A nanobody against a CoA-binding protein

The site on this CoA-binding protein from the Terrabacteria group poses a mixed chemical problem. Aromatic and aliphatic side chains lie close to acidic ones, and the loops expose backbone groups that can form hydrogen bonds. A binder has to cover the oily parts without stranding a charge or a polar group away from water.

Target sequence: MANAIAVIGASSNPRKYGNIALKAWRETPWTVYAVNPREDEIEGTPAYDSVLDIPGEVDFATLYVPPRVGFEVADEVIEKGVGAVYLNPGTESPELRRKLEDAGIEVIEACSIIASRQFR

Starting nanobody (VHH): QVQLVESGGGLVQAGDSLRLSCAASGRTNGILYMGWFRQAPGKERERVASINILGFKIDYADSVKGRFTISRDNAKRTLYLQMNTLKPEDTAVYYCAARRGLGDTYWGQGTQVTVSS

The two are predicted to dock like this:
């Protein structure tokens, strides 16, 4: 069974990192889910309103949202039971990191696009 | 909710090799860390090798570096320990361990490795 990652803040706009990340992770053997409540479909795949709407298990998440939005979605990420979260440059905050870590989630402050290359 | 089952232990001569396997089942999503630990009679359980799946970080105890290799089949969620050049000091019960993020550790039942001189 392949690992699964949710791209939270995925985008149909090819100039946004949420679009680039979705495409980069789809080049891996991983199952990749797009999450964006404002879109129905991104790059030919369904976009879910929330990580909680994804059918089945999700191992990890990568966030491409402003820190304020990241804090709001953190409860959903915690409830989904992911093991680790990538907080990409520009999404970090001490408050968000602490919230996730207090719930038992490992926080990786790194660019998940670059990280995806190790799984190709 | 994660079950770990080790296999591959046995009785071998010094200098021999063994390969341990750990099959993970149940709710295995989100496992970030996996590792091998061992406990010799009268001693505390010690880490032998561990792997962080997202960081590609592999750690070995000094006593096994160069002789043991940890690996994982991501598709099957199976952890391996290749043990080469075994010594009597490697005699122990070997346990597989897995952990999501910062939470509790799941343990297998253990497999006995006995290395005779």
């Amino acid at each position: 069974m392949a690992n699964a990652i949710a791209v939270i803040g995925a985008s149909s706009n090819p100039r946004k990192y949420g679009n680039i990340a979705l495409k980069a992770w789809r080049e891996t053997p991983w199952t990749v889910y797009a999450v964006n409540p404002r879109e129905d479909e991104i790059e030919g795949t369904p976009a879910y309103d929330s990580v909680l709407d994804i059918p089945g298990e999700v191992d990890f998440a990568t966030l491409y949202v402003p820190p304020r939005v990241g804090f709001e979605v953190a409860d959903e990420v915690i409830e989904k039971g992911v093991g680790a979260v990538y907080l990409n440059p520009g999404t970090e905050s001490p408050e968000l990191r602490r919230k996730l870590e207090d719930a038992g989630i490992e926080v990786i402050e790194a660019c998940s696009i670059i990280a995806s290359r190790q799984f190709r | 909710q994660v079950q770990l089952v080790e296999s591959g232990g046995g009785l071998v001569q010094a200098g021999d090799s063994l390969r341990l396997s750990c099959a993970a089942s149940g709710r295995t999503n989100g496992i970030l860390y996996m590792g091998w630990f061992r406990q010799a009679p009268g001693k505390e359980r010690e880490r032998v090798a561990s792997i962080n799946i997202l960081g590609f970080k592999i750690d070995y105890a000094d006593s096994v570096k160069g002789r043991f290799t940890i690996s994982r089949d991501n598709a099957k969620r199976t952890l391996y320990l290749q043990m080469n050049t075994l010594k009597p000091e490697d005699t122990a019960v070997y346990y597989c361990a897995a952990r999501r993020g910062l939470g509790d550790t799941y343990w297998g039942q253990g497999t006995q490795v006995t290395v005779s001189s």

Residues are numbered sequentially along each chain, not by an antibody scheme. All structures and outcomes here come from a computer model, so they are plausible forecasts that no experiment has checked.

At the start, the binder's CDR1 runs past the target's loop at Glu57 to Asp59 and reaches strand residues Phe60 and Glu106. CDR2 meets the target's Trp30, Phe60, Tyr86 and Gln118, while CDR3 lies against Glu101, Gly104 and Ile105. Each round makes one or more swaps in the template, meaning the best design so far, and is compared with it.

Round 1. Y33E+G103P is expected to reduce affinity. In the template, the binder's Tyr33 in CDR1 rests on the target's Glu106 and hydrogen-bonds to it, while Gly103 in CDR3 only grazes the target's Gly104. The variant has no reliable placement on the target. Glutamate would set one negative charge beside another, and proline would restrict a flexible loop, so either swap could be responsible. Neither is kept.

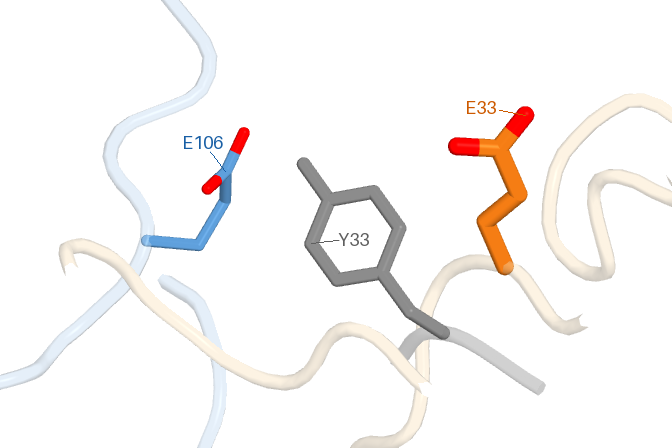
Y33E near the target's Glu106, with the old side chain in gray, the new one in orange and target residues in blue. The close-ups each come from a single predicted structure, whose polar contacts are dashed; the text counts only contacts that most of the models share.

Round 2. With N29Y+I53F, the modelled interaction gets weaker. The binder's Asn29 in CDR1 lies against the target's Glu57 and hydrogen-bonds to the backbone of Val58. Ile53 in CDR2 brushes the target's Phe119. Both swaps bring in aromatic rings that may be hard to accommodate, but the model cannot settle on a complex, and their effects cannot be separated. The template stays.

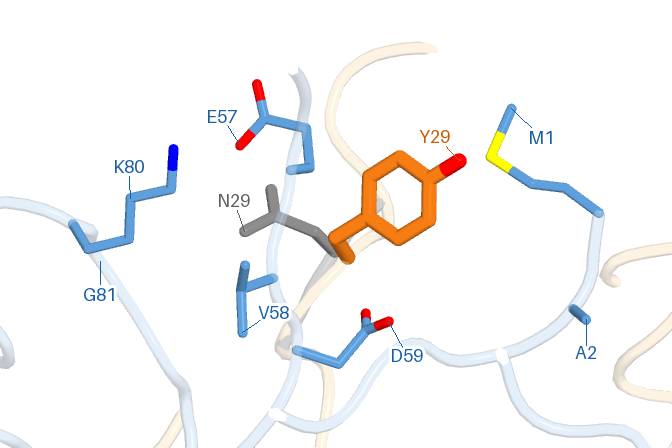
N29Y overlaid on the template's pose, with target residues including Glu57, Val58, Asp59 and Gly81.

Round 3. I53W+L102Y is predicted to bind worse. The binder's Leu102 in CDR3 nestles against the target's Glu101, Gly104 and Ile105, and its backbone hydrogen-bonds to that of Gly104. A longer, rigid tyrosine could disturb this close approach, and tryptophan adds considerable bulk where Ile53 has only a light contact. No dependable pose emerges to distinguish these possibilities, and both swaps are dropped.

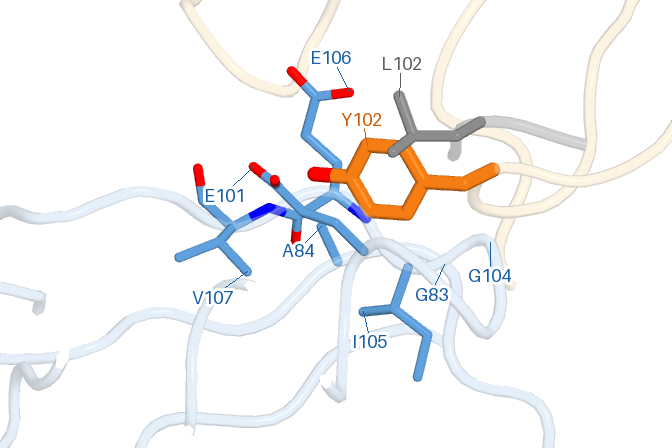
L102Y superimposed on the template's pose, near target residues including Glu101, Gly104, Ile105 and Glu106.

Round 4. I53V+G101I is predicted to be harmful. Valine shortens the binder's side chain beside the target's Phe119. Isoleucine adds a branched side chain in CDR3 where Gly101 skims the target's Gly83, Gly104 and Glu106. The variant's position is uncertain. A glycine with few contacts may still matter for the room it leaves, although this pair cannot establish that. The template is unchanged.

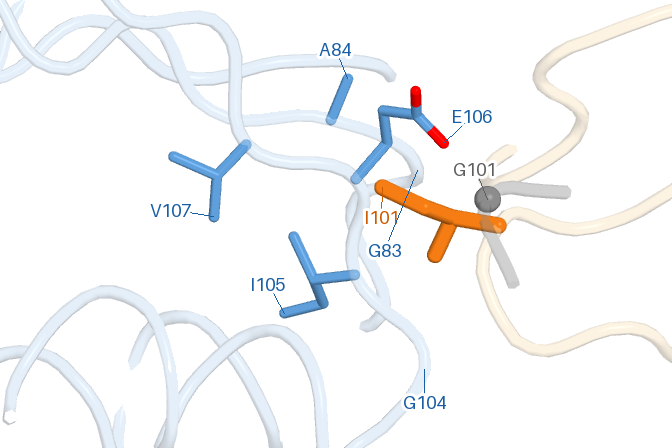
G101I placed on the template's pose, among target residues including Gly83, Gly104 and Glu106.

Round 5. G30S weakens the modelled interaction. The binder's Gly30 in CDR1 hydrogen-bonds through its backbone to the target's Asp59. Serine has the same backbone groups, yet the variant no longer docks convincingly. Since this swap stands alone, it suggests that even a small side chain crowds the contact, or that the loop needs a conformation most accessible to glycine. Gly30 stays.

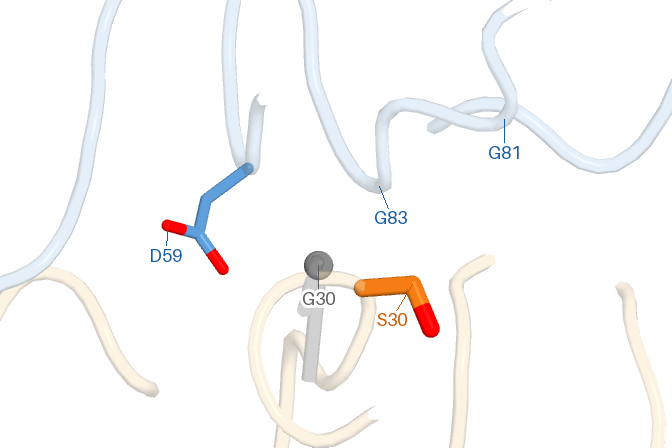
G30S laid over the template's pose, beside the target's Asp59, Gly81 and Gly83.

Round 6. For Y33L+G101N, affinity is expected to fall. Leucine lacks the hydroxyl with which the binder's Tyr33 can hydrogen-bond to the target's Glu106. Asparagine puts a polar side chain at position 101, near the target's Gly83 and Gly104. The model finds no trustworthy arrangement. Both positions have now featured in unfavorable variants with quite different replacements, though always alongside another swap. Neither change is retained.

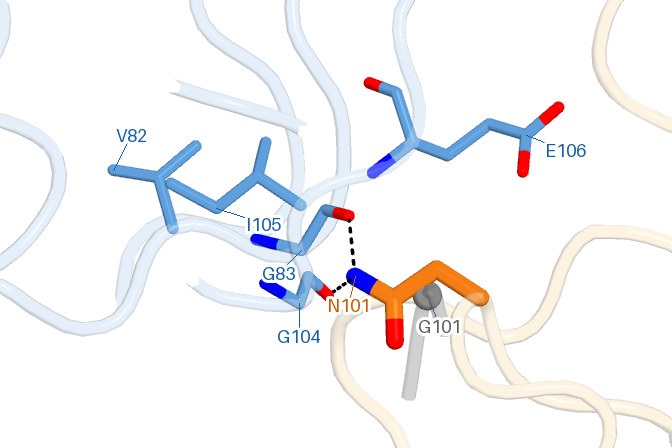
G101N with the target's Val82, Gly83, Gly104, Ile105 and Glu106.

Round 7. K57S+R100K is expected to enhance affinity. The binder's position 57 in CDR2 has no persistent target contact as either lysine or serine. In CDR3, Arg100 lightly touches the target's Gly81, whereas Lys100 lightly touches Gly104, keeping the positive charge on a less bulky end group. These small contact changes do not explain the gain, and neither swap can be credited alone. Both enter the template.

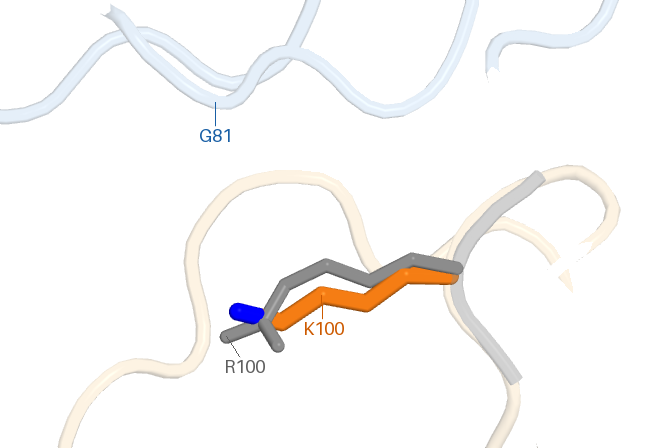
R100K beside the target's Gly81.

Round 8. N29W+F56H is predicted to bind much worse. In the updated template, the binder's Asn29 rests on the target's Glu57 and hydrogen-bonds to the backbones of Val58 and Gly81. Tryptophan is far larger and is unlikely to reproduce that geometry. In CDR2, histidine replaces Phe56 with a more polar ring at a glancing contact with the target's Gln118. The complex becomes poorly defined, leaving the cause open, and the pair is discarded.

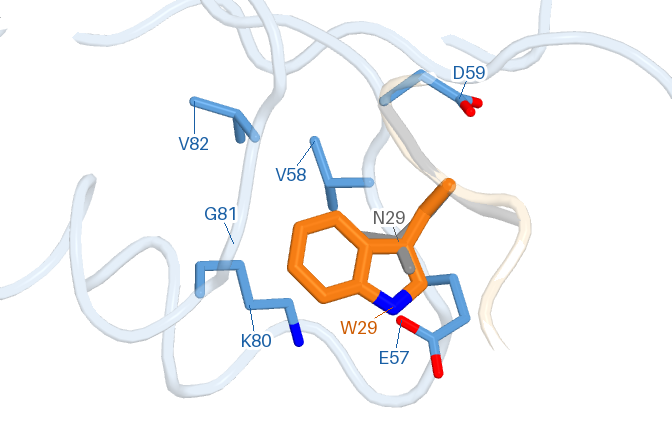
N29W overlaid on the template's pose, with target residues including Glu57, Val58 and Gly81.

Round 9. With G30Y+L54S, the modelled interaction gets far weaker. The binder's Leu54 in CDR2 sits against a hydrophobic patch formed by the target's Trp30, Phe60, Tyr86 and Ile108. Small, polar serine would leave much of this patch uncovered. Tyrosine, meanwhile, replaces the glycine at Asp59, where even serine was unfavorable. Either could account for the lack of a credible pose, and the template stands.

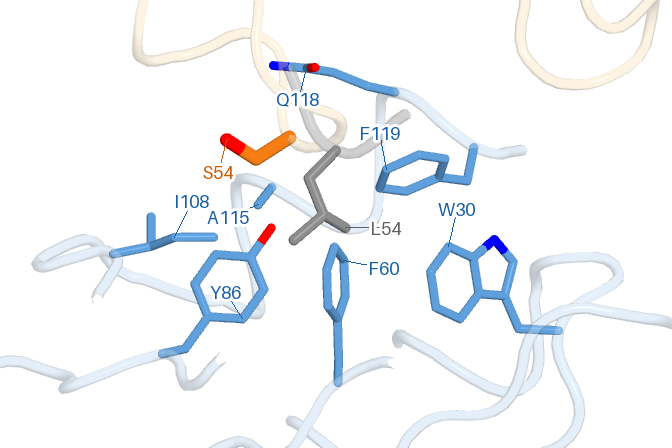
L54S with target residues including Trp30, Phe60, Tyr86 and Ile108.

Round 10. N29P is predicted to be helpful. Proline keeps the binder's contact with the target's Glu57 but gives up the hydrogen bonds to Val58 and Gly81. The binder's Lys100 now bonds to the Gly81 backbone instead. In the framework, Ala75 loses its backbone hydrogen bond to the target's Met1, and Arg77 loses its salt bridge to Asp59. A gain despite these losses suggests that the compact ring holds CDR1 in a suitable shape, which tyrosine and tryptophan would not impose. Pro29 is carried forward.

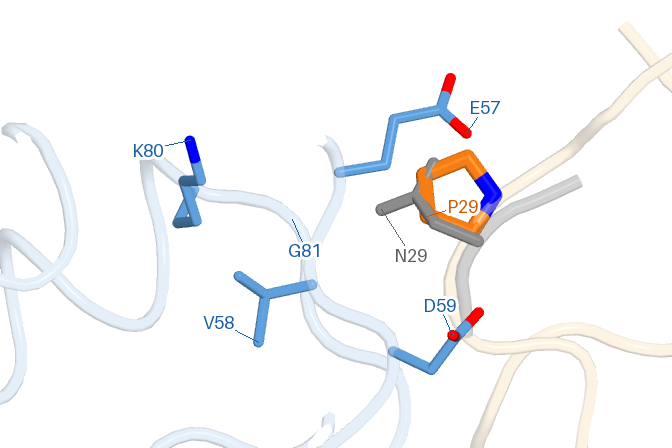
N29P next to the target's Glu57, Val58, Asp59, Lys80 and Gly81.

Round 11. L102E is expected to reduce affinity sharply. The binder's Leu102 now lies against the target's Glu101, Gly104, Ile105 and Glu106, with its backbone still bonded to Gly104. The glutamate variant cannot be placed with confidence. Leucine can cover the nonpolar parts of these residues, whereas a carboxylate would probably be repelled by the nearby acids and be costly to shield from water. Leu102 remains.

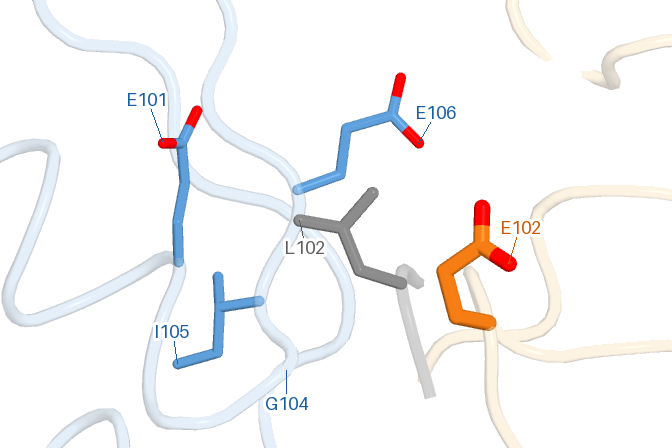
L102E among the target's Glu101, Gly104, Ile105 and Glu106.

Round 12. T28S+Y33H is predicted to be very harmful. Serine removes a methyl group from the binder's Thr28, which just reaches the target's Asp59. Histidine can donate a hydrogen bond, but it is shorter than Tyr33 and may not reach the target's Glu106 in the same way. With no well-defined complex, neither explanation can be checked, and both swaps are set aside.

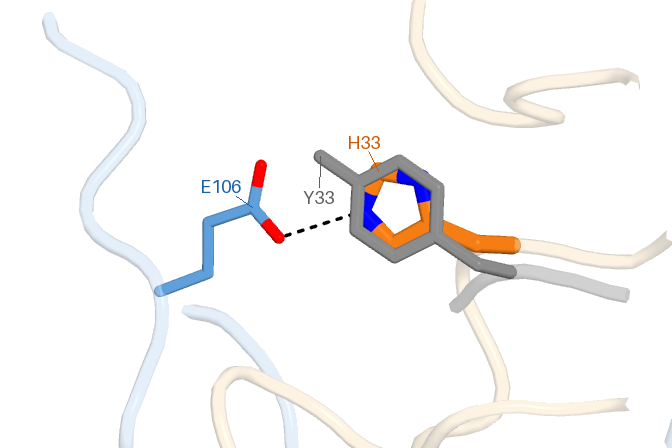
Y33H near the target's Glu106.

Round 13. R27S+G30D makes the modelled interaction much weaker. The binder's Arg27 in CDR1 forms salt bridges with the target's Glu57 and Asp59, which serine cannot do. Aspartate at position 30 adds both a side chain and a negative charge beside Asp59. The pair thus makes CDR1 more negative opposite an acidic loop, and no secure pose results. Losing the glycine may be enough by itself, so the value of Arg27 is not isolated. The template is kept.

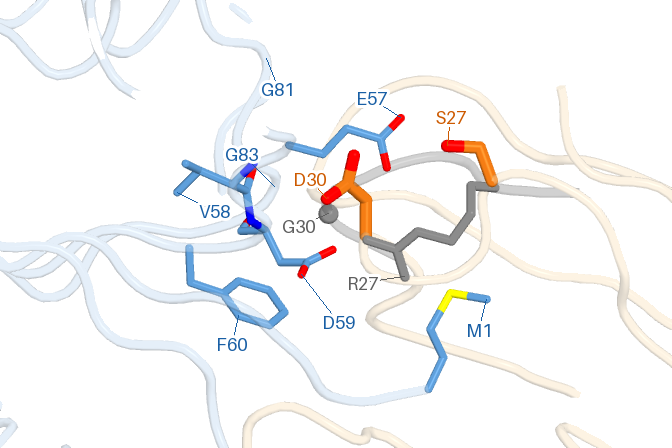
G30D and R27S superimposed on the template's pose, with target residues including Glu57, Asp59 and Phe60.

Round 14. I53K is predicted to bind far worse. The binder's Ile53 makes only faint contact with the target's Phe60 and Phe119, yet lysine alone is enough to leave the docking uncertain. A charged amine plausibly suits these aromatic neighbors poorly. Isoleucine's particular shape may also support CDR2, which would agree with the paired swaps to phenylalanine, tryptophan and valine. Ile53 is retained.

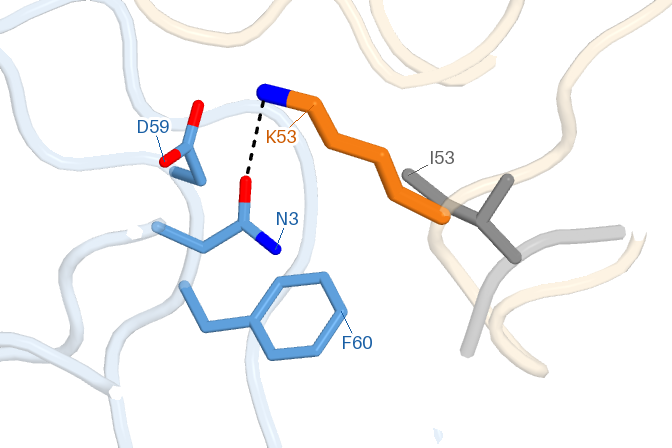
I53K with the target's Asn3, Asp59 and Phe60.

Round 15. L32N is expected to enhance affinity greatly. The binder's Leu32 in CDR1 presses on the target's Ala84 and Glu106 but offers the carboxylate no polar partner. Asparagine keeps the Ala84 contact, adds one with Phe60, and hydrogen-bonds to Glu106. The binder's Tyr33 lets go of Glu106, while Asn52 in CDR2 gains a hydrogen bond to it. Ile53 also settles against the target's Phe119, and the Leu54 backbone bonds to Tyr86. The likely reading is that an amide of about leucine's size satisfies the acid and lets CDR2 seat more closely. Asn32 joins the template.

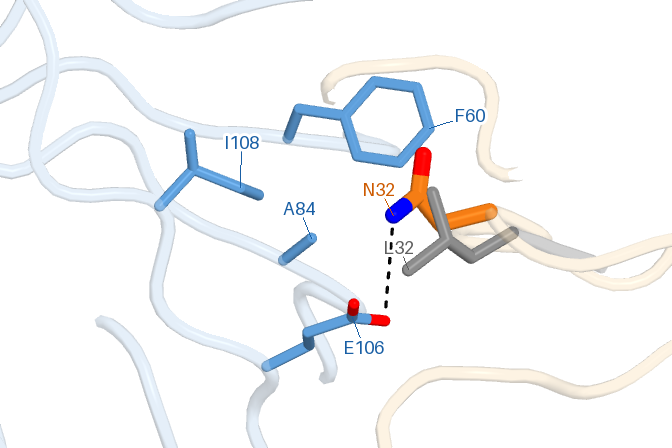
L32N among the target's Phe60, Ala84, Glu106 and Ile108.

Round 16. With G30R, predicted affinity drops steeply. The binder's Gly30 still bonds through its backbone to the target's Asp59. Arginine might seem a natural partner for that acid, but the variant has no convincing binding mode. Serine and arginine are each unfavorable alone, as are the pairs containing tyrosine or aspartate. This points to a need for glycine's small size or backbone freedom, regardless of charge, and Gly30 is kept.

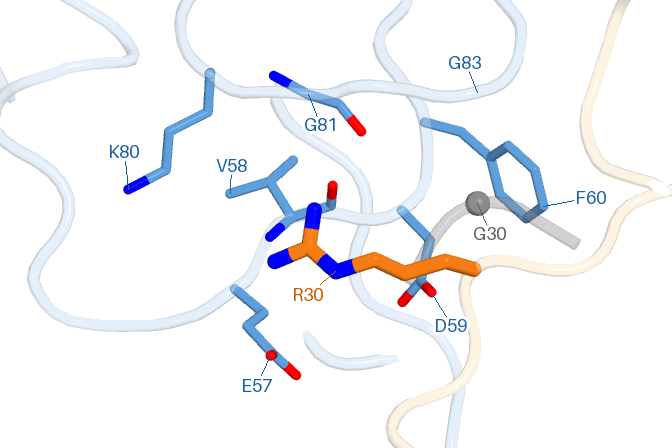
G30R laid over the template's pose, with target residues including Glu57, Asp59 and Phe60.

Round 17. P29I+G101H is predicted to be strongly harmful. Isoleucine could still touch the target's Glu57, but it lacks the backbone constraint of the binder's Pro29. Histidine inserts a ring where Gly101 passes the target's Gly83, Gly104 and Glu106. The model gives no firm placement. Loss of CDR1 shape and crowding at CDR3 are both reasonable inferences, and neither swap is adopted.

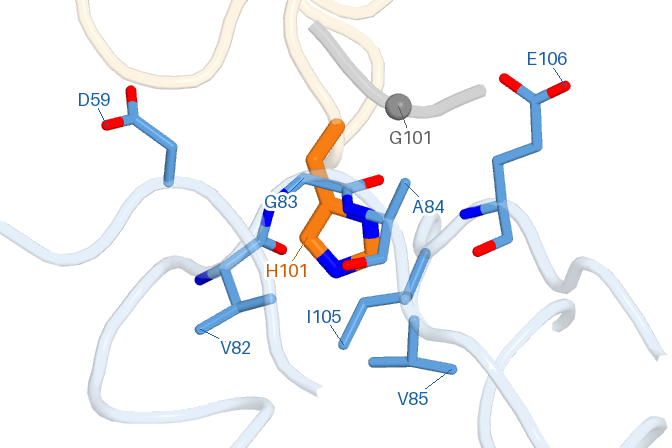
G101H placed on the template's pose, among target residues including Gly83, Ala84 and Glu106.

Round 18. For I31L+L54M, the modelled interaction gets much weaker. The binder's position 31 in CDR1 grazes the target's Phe60 with either side chain. Met54 keeps the contacts of Leu54 with the target's Trp30, Phe60, Ala84, Tyr86 and Ile108, as well as the backbone hydrogen bond to Tyr86, but loses Phe119. Branched leucine may fill this patch better than flexible methionine, or the swap at 31 may alter CDR1. The contacts alone do not account for so large a loss. Both swaps are dropped.

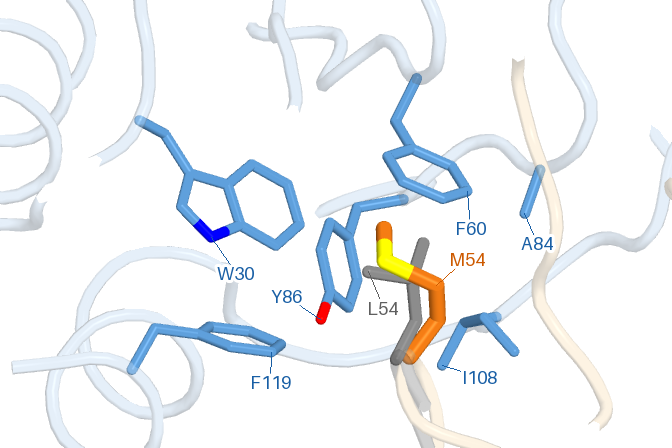
L54M with the target's Trp30, Phe60, Ala84, Tyr86, Ile108 and Phe119.

The best design overall is the template from round 15, which carries N29P+L32N+K57S+R100K. It is predicted to bind far better than the starting nanobody, and its interface is modelled with confidence.

Final nanobody: QVQLVESGGGLVQAGDSLRLSCAASGRTPGINYMGWFRQAPGKERERVASINILGFSIDYADSVKGRFTISRDNAKRTLYLQMNTLKPEDTAVYYCAARKGLGDTYWGQGTQVTVSS

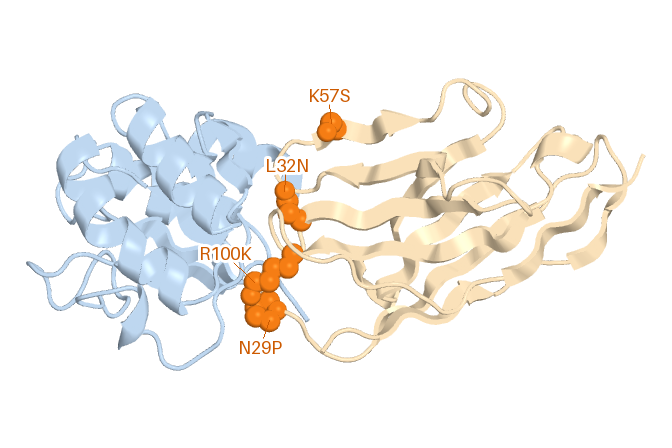
The whole final complex, with the target in pale blue, the binder in pale orange and the side chains that differ from the start as orange spheres.

Against this target, the predictions favor a binder with hydrophobic side chains on the aromatic patch and polar partners around Glu106. The binder's Leu54 covers the target's Trp30, Phe60, Ala84, Tyr86, Ile108 and Phe119. It is flanked by Ile53 on Phe119 and by Phe56 on the helical Ala115, Gln118 and Phe119. The target's Glu106 takes hydrogen bonds from the binder's Asn32 and Asn52 and a salt bridge from Arg99, and the small amide at 32 gives the largest predicted gain.

Along the target's acidic loop, the model favors proline at binder position 29 against Glu57 and glycine at 30 against Asp59, with Arg27 supplying a salt bridge to Glu57. In CDR3, it favors nonpolar Leu102 beside the target's Gly104 and Ile105, while Lys100 reaches the Gly81 backbone and rests on Gly83.

The clearest things to avoid, judging from single swaps, are a side chain at binder position 30, a positive charge at 53 and a negative charge at 102. Paired swaps argue more tentatively against bulky residues at 29, any side chain at 101, and replacing Tyr33 or Leu54. Light contact is no assurance that a position is free to change, and hydrogen bonds can be worth giving up when the loops appear to fit better without them.